The target is the TrmB N-terminal domain-containing transcription regulator from Halalkalicoccus, or possibly one domain of that protein. Its site is largely helical, with neighbouring loop and strand residues, and the binder is an antibody Fv.

Target sequence: MSATTLTHDRTELPTEIESTGSKLVYLYLHTAGEATIEELQSSLGMKQLALFPVLDTLSSEGFVDRDGETYTLTA

Starting design: VH: EVQLVESGGGLVQPKGSLKLSCATSGFSFSSGVMHWVRQAPGKDLEWVARILTKRNKFATYYAASVKDRITISRDDSQSMLYLEMNSLRSEDTAMYYCVRQDFTDNGILFDFWGQGTTLTVSS VL: EIQMTQTTSSLSASLGDRVTISCRASQDIGIRLNWYQQQPDGAVKLLIYYAQTLHSGVPSRFSGSGSGTDYSLTITNLEQEDIATYFCQQLISDPITFGGGTKLEIK

This is the structural model for those sequences.
Amino acid sequence: MSATTLTHDRTELPTEIESTGSKLVYLYLHTAGEATIEELQSSLGMKQLALFPVLDTLSSEGFVDRDGETYTLTA
Amino acid sequence: EVQLVESGGGLVQPKGSLKLSCATSGFSFSSGVMHWVRQAPGKDLEWVARILTKRNKFATYYAASVKDRITISRDDSQSMLYLEMNSLRSEDTAMYYCVRQDFTDNGILFDFWGQGTTLTVSS
Amino acid sequence: EIQMTQTTSSLSASLGDRVTISCRASQDIGIRLNWYQQQPDGAVKLLIYYAQTLHSGVPSRFSGSGSGTDYSLTITNLEQEDIATYFCQQLISDPITFGGGTKLEIK
């Protein structure tokens, strides 16, 4: 079993991320490394109406990158 | 009250250049993404360009139809958005709207639009 | 590029009527769709975002519905101020694209 939690330090939320939903998605991606829309929905219990505005806000503000249906934190 | 006021439109010759301006007030201009959207007479709205915030190094994105001829820029100290257009063609004739993207956590919303400024490229 | 189609370009109705304006996307856009009102003078306002959420200050007689590729804007109890052109917009990918608009006239 490989160690997959390689970047564990400094999990400070950017102060610009204000809503609870945005914080939750950001922290989930930080821990998981990446996630699909389906994984975010099932893991966080968020329906599309709640999830998509959050993802779109985070993406448009430069906090996450989207590749198809997969999201990662911006480097 | 949020205000966006475009200026700099007018009549230009083909292959000419023009710089559009948008003066904004009533909101934190530096906090959000800004867009230009145009509408040719009798045609659909067409997204032209957007420019991100300082945190994102003012990254810019363009519609393919205008790439390499148009430059979007912003001056956060003056709360101004600009669109510099070169090598103008007749298909660039349109009403040009300055558009604010909402910068709260509600998603990608074009929640405030200016009244527009008209660019006419003579044929 | 995602094409947004509003097959009805013009629509006439009476004051007090209920109308429905349709918008179809060329692929599934997962409720990432906004509706805008363009007044005759050119002024544009956001009405509805993410298919069904009413923007602040928009009268409750406006509503949105739909999913996947098929979306609708419904206006009840039409008023004179509703004379406008209505556009849908997809939010899922660049380039951002708009529907061709539906011009609403009141007879």

Every effect described here comes from computation on predicted structures, and nothing is measured. Binder residues carry H: or L: for the heavy or light chain, numbered sequentially along each, while target residues have no prefix. The site combines a nonpolar patch (L49, F52, P53), hydroxyl groups (S19, S22, T57, S60) and acids (E16, E18, D56, E61). Each trial makes replacements in the parent, the best design so far.

Can you tell whether the variant with L:Q52E and L:L91T loses or gains affinity relative to the parent? It is predicted to lose affinity. L:Q52 in CDR-L2 rests against L49, whereas glutamate only grazes it, and L:I31 loses contact with Q48. Neither residue at L:91 steadily touches the target. A charge may suit the nonpolar L49 poorly, though the trial does not separate the replacements.

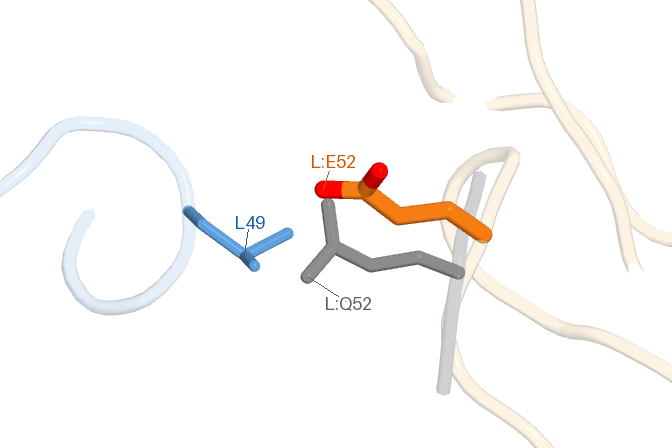
L:Q52E beside L49, with the old side chain gray, the new one orange and target residues blue. Throughout, dashed lines are the polar contacts of just the one model drawn; the text goes by what most predictions agree on, which may be fewer bonds.

Does the variant with H:R55E and H:G107P bind less well than the parent? Yes, far less well in the prediction, which finds no reliable placement for it. In the parent, H:R55 in CDR-H2 forms a salt bridge with E16 and lies against F63, while the backbone of H:G107 in CDR-H3 hydrogen-bonds to T57. Glutamate could repel E16, and proline could distort that backbone.

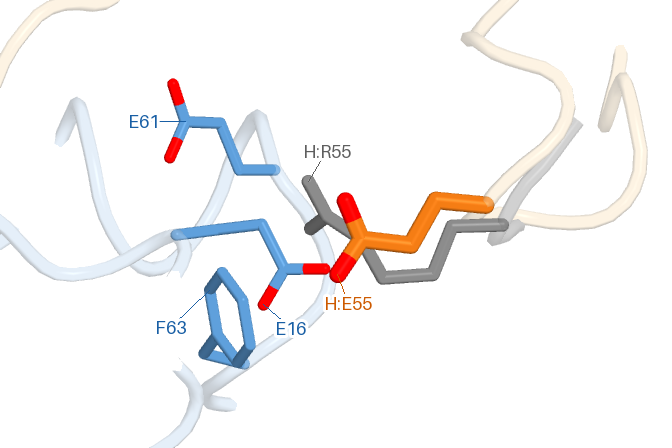
H:R55E on the parent's pose, with E16, E61 and F63.

Do L:T53L and L:L91T weaken or strengthen the association? They strengthen the modelled association, and both are carried forward. In CDR-L2, L:T53 hardly reaches L49, but leucine settles against it, and L:R32 adds packing with D56. L:91 still has no steady contact. Better burial of L49 is a plausible reason, although an indirect effect of L:L91T remains possible.

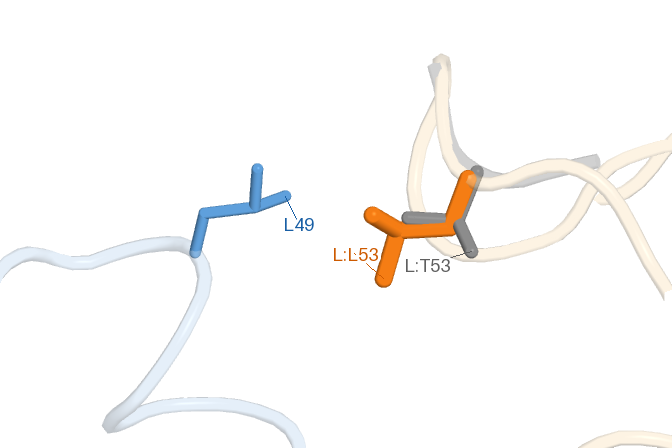
L:T53L beside L49.

Would you say that H:Q101S with H:N106T loses or gains affinity? Predicted affinity falls sharply, and the binding geometry becomes uncertain. Both sit in CDR-H3, where H:Q101 hydrogen-bonds to S60 and H:N106 brushes P53 and T57. Serine may be too short to reach S60, or the branched threonine may disturb the loop.

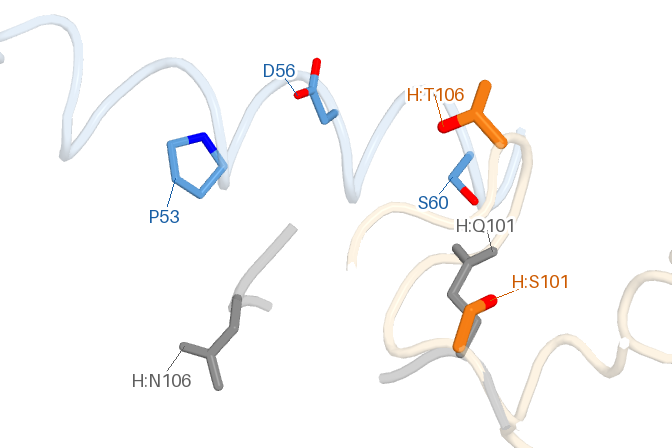
H:Q101S and H:N106T on the parent's pose, with P53, D56 and S60.

Does the H:N106D variant bind less well than the parent? Yes, it is expected to bind far less well. Aspartate brushes P53 and T57 just as asparagine does. Nearby, H:D105 gains a hydrogen bond to S22 and draws away from T57 and E61, while L:I31 leaves Q48. These mixed shifts hardly explain so large a loss, though extra negative charge may be costly at an acidic site.

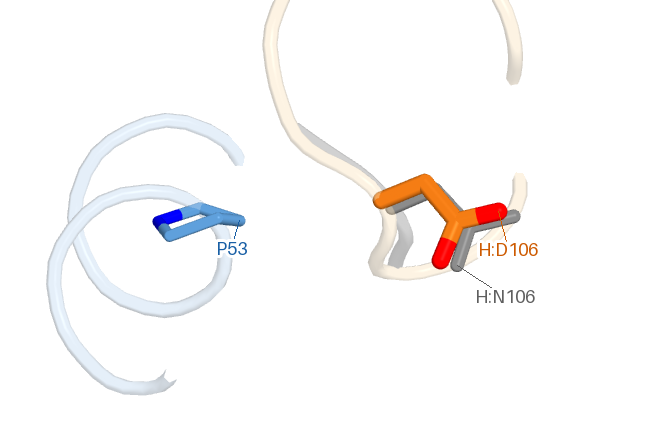
H:N106D beside P53.

Do L:Y50D and L:L53I weaken or strengthen the association? They greatly weaken the computed association, leaving no dependable arrangement. L:Y50 in CDR-L2 lies across F52, P53 and D56 and hydrogen-bonds to D56. Aspartate removes the ring and would put acid beside acid. Isoleucine may also fit L49 differently from leucine, so the blame cannot be assigned.

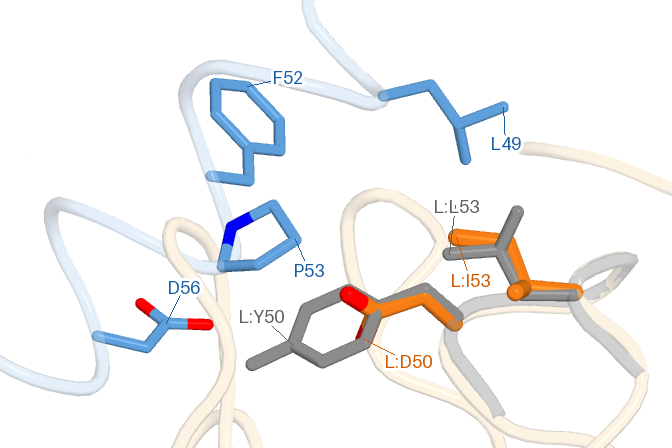
L:Y50D and L:L53I on the parent's pose, with L49, F52, P53 and D56.

Can you tell whether L:Y50W alone loses or gains affinity? It loses a great deal of predicted affinity, and no convincing complex emerges. Tryptophan is aromatic too, but it is bulkier and lacks tyrosine's hydroxyl. The fit against F52, P53 and D56 apparently takes more than an aromatic ring.

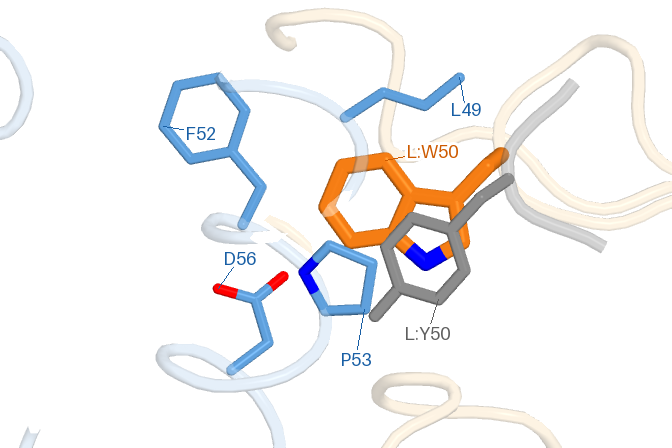
L:Y50W with L49, F52, P53 and D56.

Does the variant with H:F103L and L:Y50P bind less well? Yes, modelled binding is far poorer, with no trustworthy placement. H:F103 in CDR-H3 only skims E61, whereas proline at L:50 gives up tyrosine's packing and its bond to D56. Losing tyrosine is the likelier cause, though H:F103L may contribute.

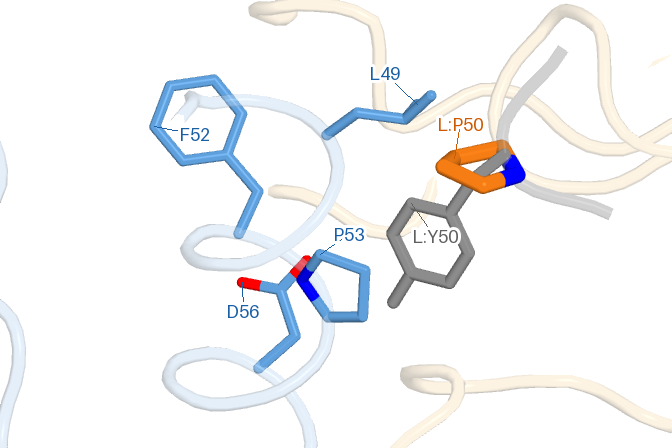
L:Y50P with L49, F52, P53 and D56.

Do L:I31D and L:R32D weaken or strengthen the association? They are predicted to weaken it severely, and the complex is unresolved. In the parent's CDR-L1, L:I31 covers Q48, L49 and F52, while L:R32 leans on F52 and forms a salt bridge with D56. Aspartates would cover this patch poorly and probably repel D56.

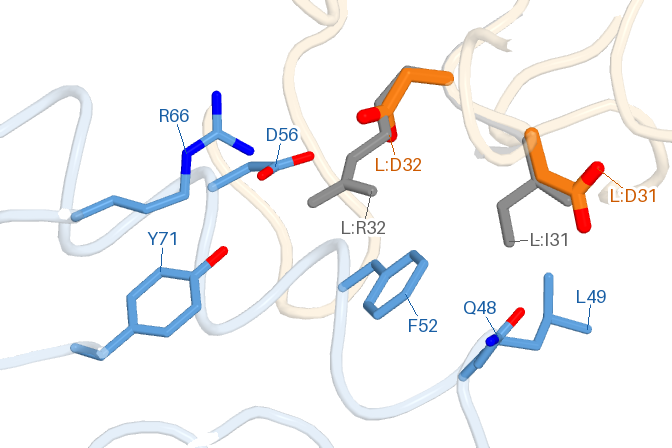
L:I31D and L:R32D on the parent's pose, with Q48, L49, F52 and D56.

Does the H:G107V variant bind less well than the parent? Yes, computed binding is much weaker, and its position on the target is uncertain. Having no side chain, glycine can bring its backbone close to T57 for a hydrogen bond. Valine probably crowds the helix or changes the turn of the loop.

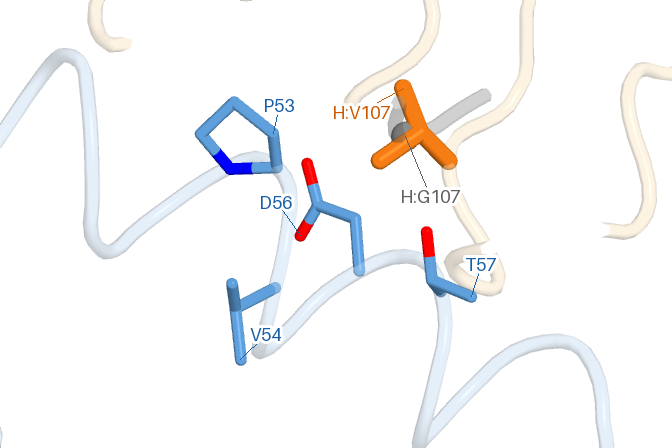
H:G107V on the parent's pose, with P53, V54, D56 and T57.

Would you expect H:L52K to lose or gain affinity? It gains predicted affinity and joins the parent. Leucine at this CDR-H2 position makes only glancing contact with S60, while lysine hydrogen-bonds to the S60 backbone. Its longer reach and donor group probably explain the gain, and positive charge may also suit the acidic surroundings.

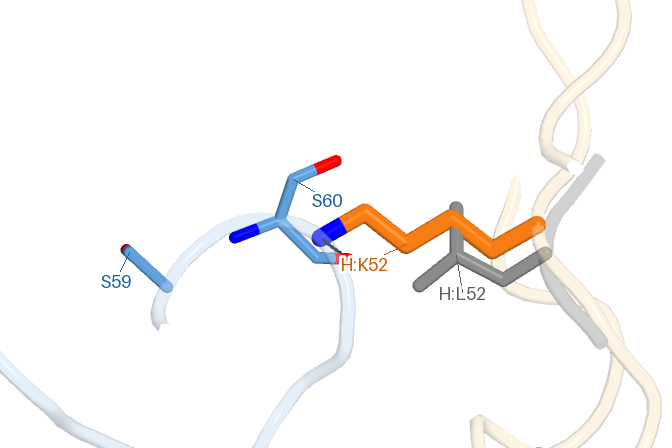
H:L52K with S59 and S60.

Does L:R32D alone weaken or strengthen the association? It weakens the modelled association greatly, with no reliable binding geometry. Arginine lies against F52 and pairs with D56, whereas aspartate is short and shares the charge of D56. This replacement is damaging even with L:I31 intact, probably because attraction turns into repulsion.

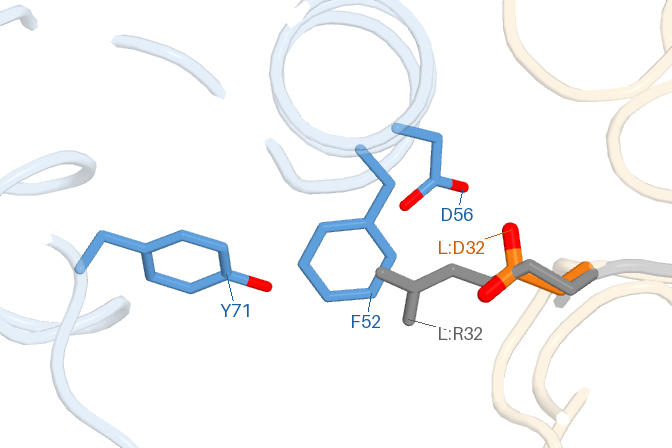
L:R32D on the parent's pose, with F52, D56 and Y71.

Does the variant with H:D105E and L:L53K bind less well? No, it is predicted to bind better, and it becomes the parent. H:D105 in CDR-H3 hydrogen-bonds to the side chain and backbone of S19. Glutamate keeps those bonds, adds others to S22 and the E18 backbone, and nestles against E18, S19 and T57. Its extra reach may outweigh the nearby charge of E18. Meanwhile L:K53 keeps the packing against L49 and adds a hydrogen bond to its backbone, so either replacement or both could be responsible.

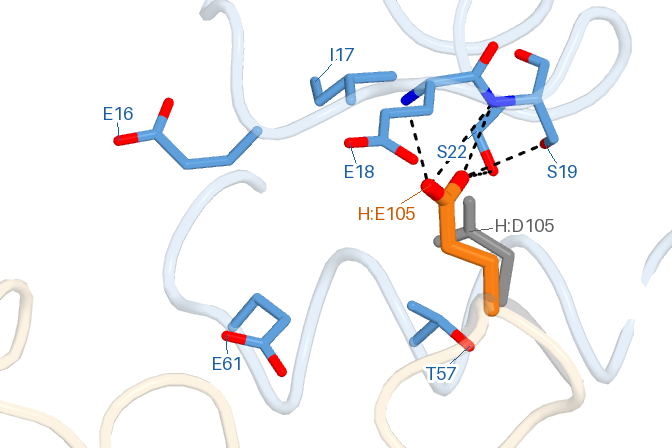
H:D105E with E18, S19, S22 and T57.

Can you tell whether H:I108D with L:R32D loses or gains affinity? Computed affinity drops steeply, and no clear placement remains. H:I108 in CDR-H3 sits against D56 and S60, so both replacements would put acids near D56. Since L:R32D is harmful alone, the cost of H:I108D stays unknown.

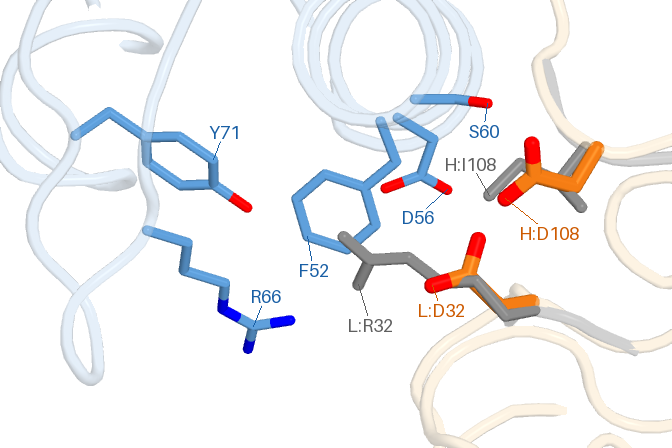
H:I108D and L:R32D on the parent's pose, with F52, D56, S60 and R66.

Do H:G107Y and L:I92Q weaken or strengthen the association? They are expected to weaken it greatly, and the arrangement is uncertain. L:I92 in CDR-L3 only grazes R66, while H:G107 holds the backbone bond to T57. Crowding by tyrosine would agree with the valine result, although L:I92Q is not tested alone.

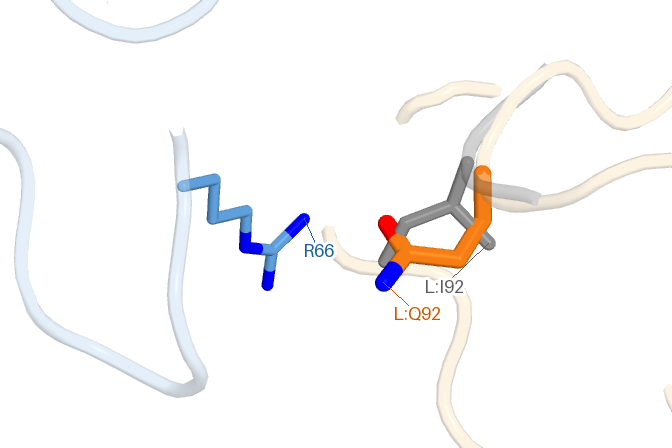
L:I92Q on the parent's pose, beside R66.

Does the variant with H:E105R and L:I92Y bind less well? Yes, far less well by prediction. Arginine loses glutamate's hydrogen bonds to E18, S19 and S22 and merely brushes T57, and H:I108 parts from S60. L:Y92 gains packing and a backbone hydrogen bond with R66. The lost network probably dominates, suggesting that this spot needs an acceptor despite the acids around it.

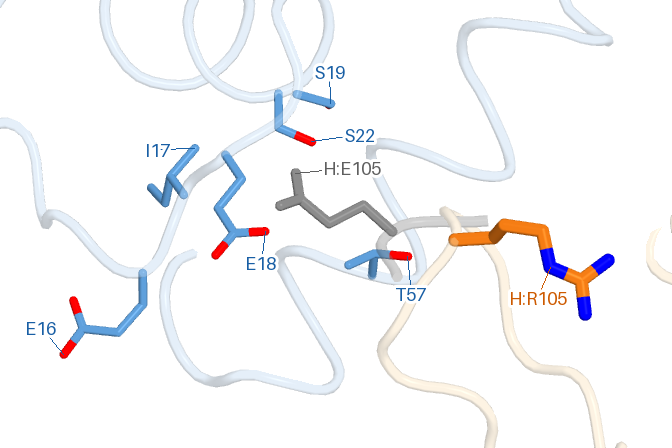
H:E105R with E18, S19, S22 and T57.

Would you say that H:S31R with L:I92V loses or gains affinity? It loses predicted affinity, so the parent stays. H:S31 in CDR-H1 has no steady contact, and arginine scarcely reaches E18. The L:V92 backbone bonds to R66 and L:R32 bonds to Y71, but H:I108 again leaves S60. These contacts do not clearly explain the loss.

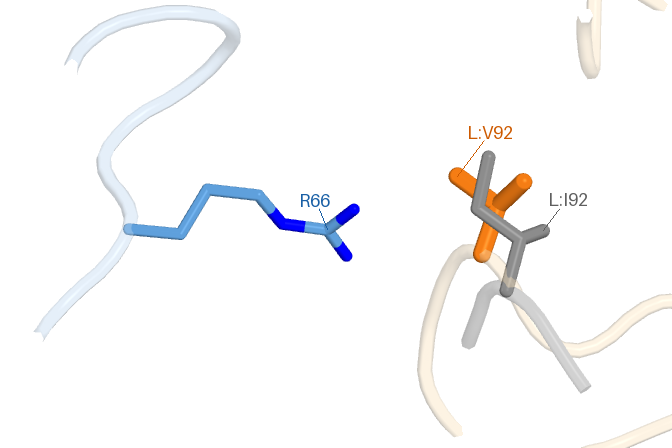
L:I92V beside R66.

The best design carries H:L52K, H:D105E, L:T53K (by way of leucine) and L:L91T. It is predicted to bind far better than the starting design, with a confidently modelled interface.

Final design: VH: EVQLVESGGGLVQPKGSLKLSCATSGFSFSSGVMHWVRQAPGKDLEWVARIKTKRNKFATYYAASVKDRITISRDDSQSMLYLEMNSLRSEDTAMYYCVRQDFTENGILFDFWGQGTTLTVSS VL: EIQMTQTTSSLSASLGDRVTISCRASQDIGIRLNWYQQQPDGAVKLLIYYAQKLHSGVPSRFSGSGSGTDYSLTITNLEQEDIATYFCQQTISDPITFGGGTKLEIK

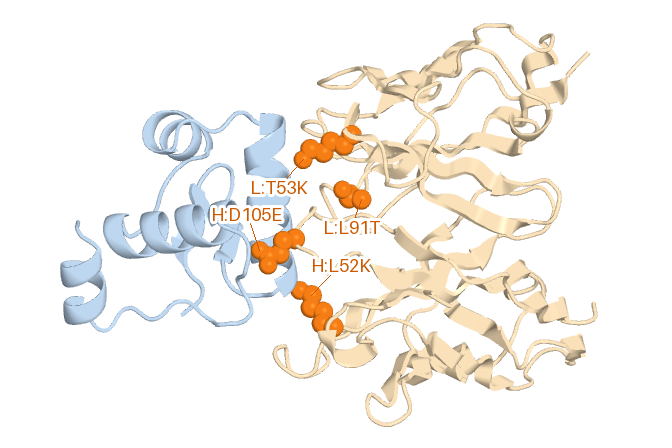
The final complex, with the target pale blue, the binder pale orange and side chains that differ from the start as orange spheres.

The predictions favor a light chain that covers L49, F52 and P53 while satisfying D56. That means tyrosine at L:50 and arginine at L:32, supported by a nonpolar L:I31 and a neutral L:Q52. At L:53 they favor a side chain long enough to lie against L49, such as leucine or lysine, although both are tried only alongside other replacements.

In the heavy chain, they favor glycine at H:107 beside T57 and a long donor, lysine, at H:52 for the S60 backbone. The best design also uses glutamate at H:105 to accept hydrogen bonds around S19, keeps H:Q101 and H:I108 at S60, and reaches the E61 backbone with H:R55 and H:N56.

They argue against acids at L:32 and H:106, bulk at H:107, replacing L:Y50 and, less certainly, reversing the charge at H:55 or H:105. Positive charge appears useful on this acidic surface where the side chain has a specific partner to reach.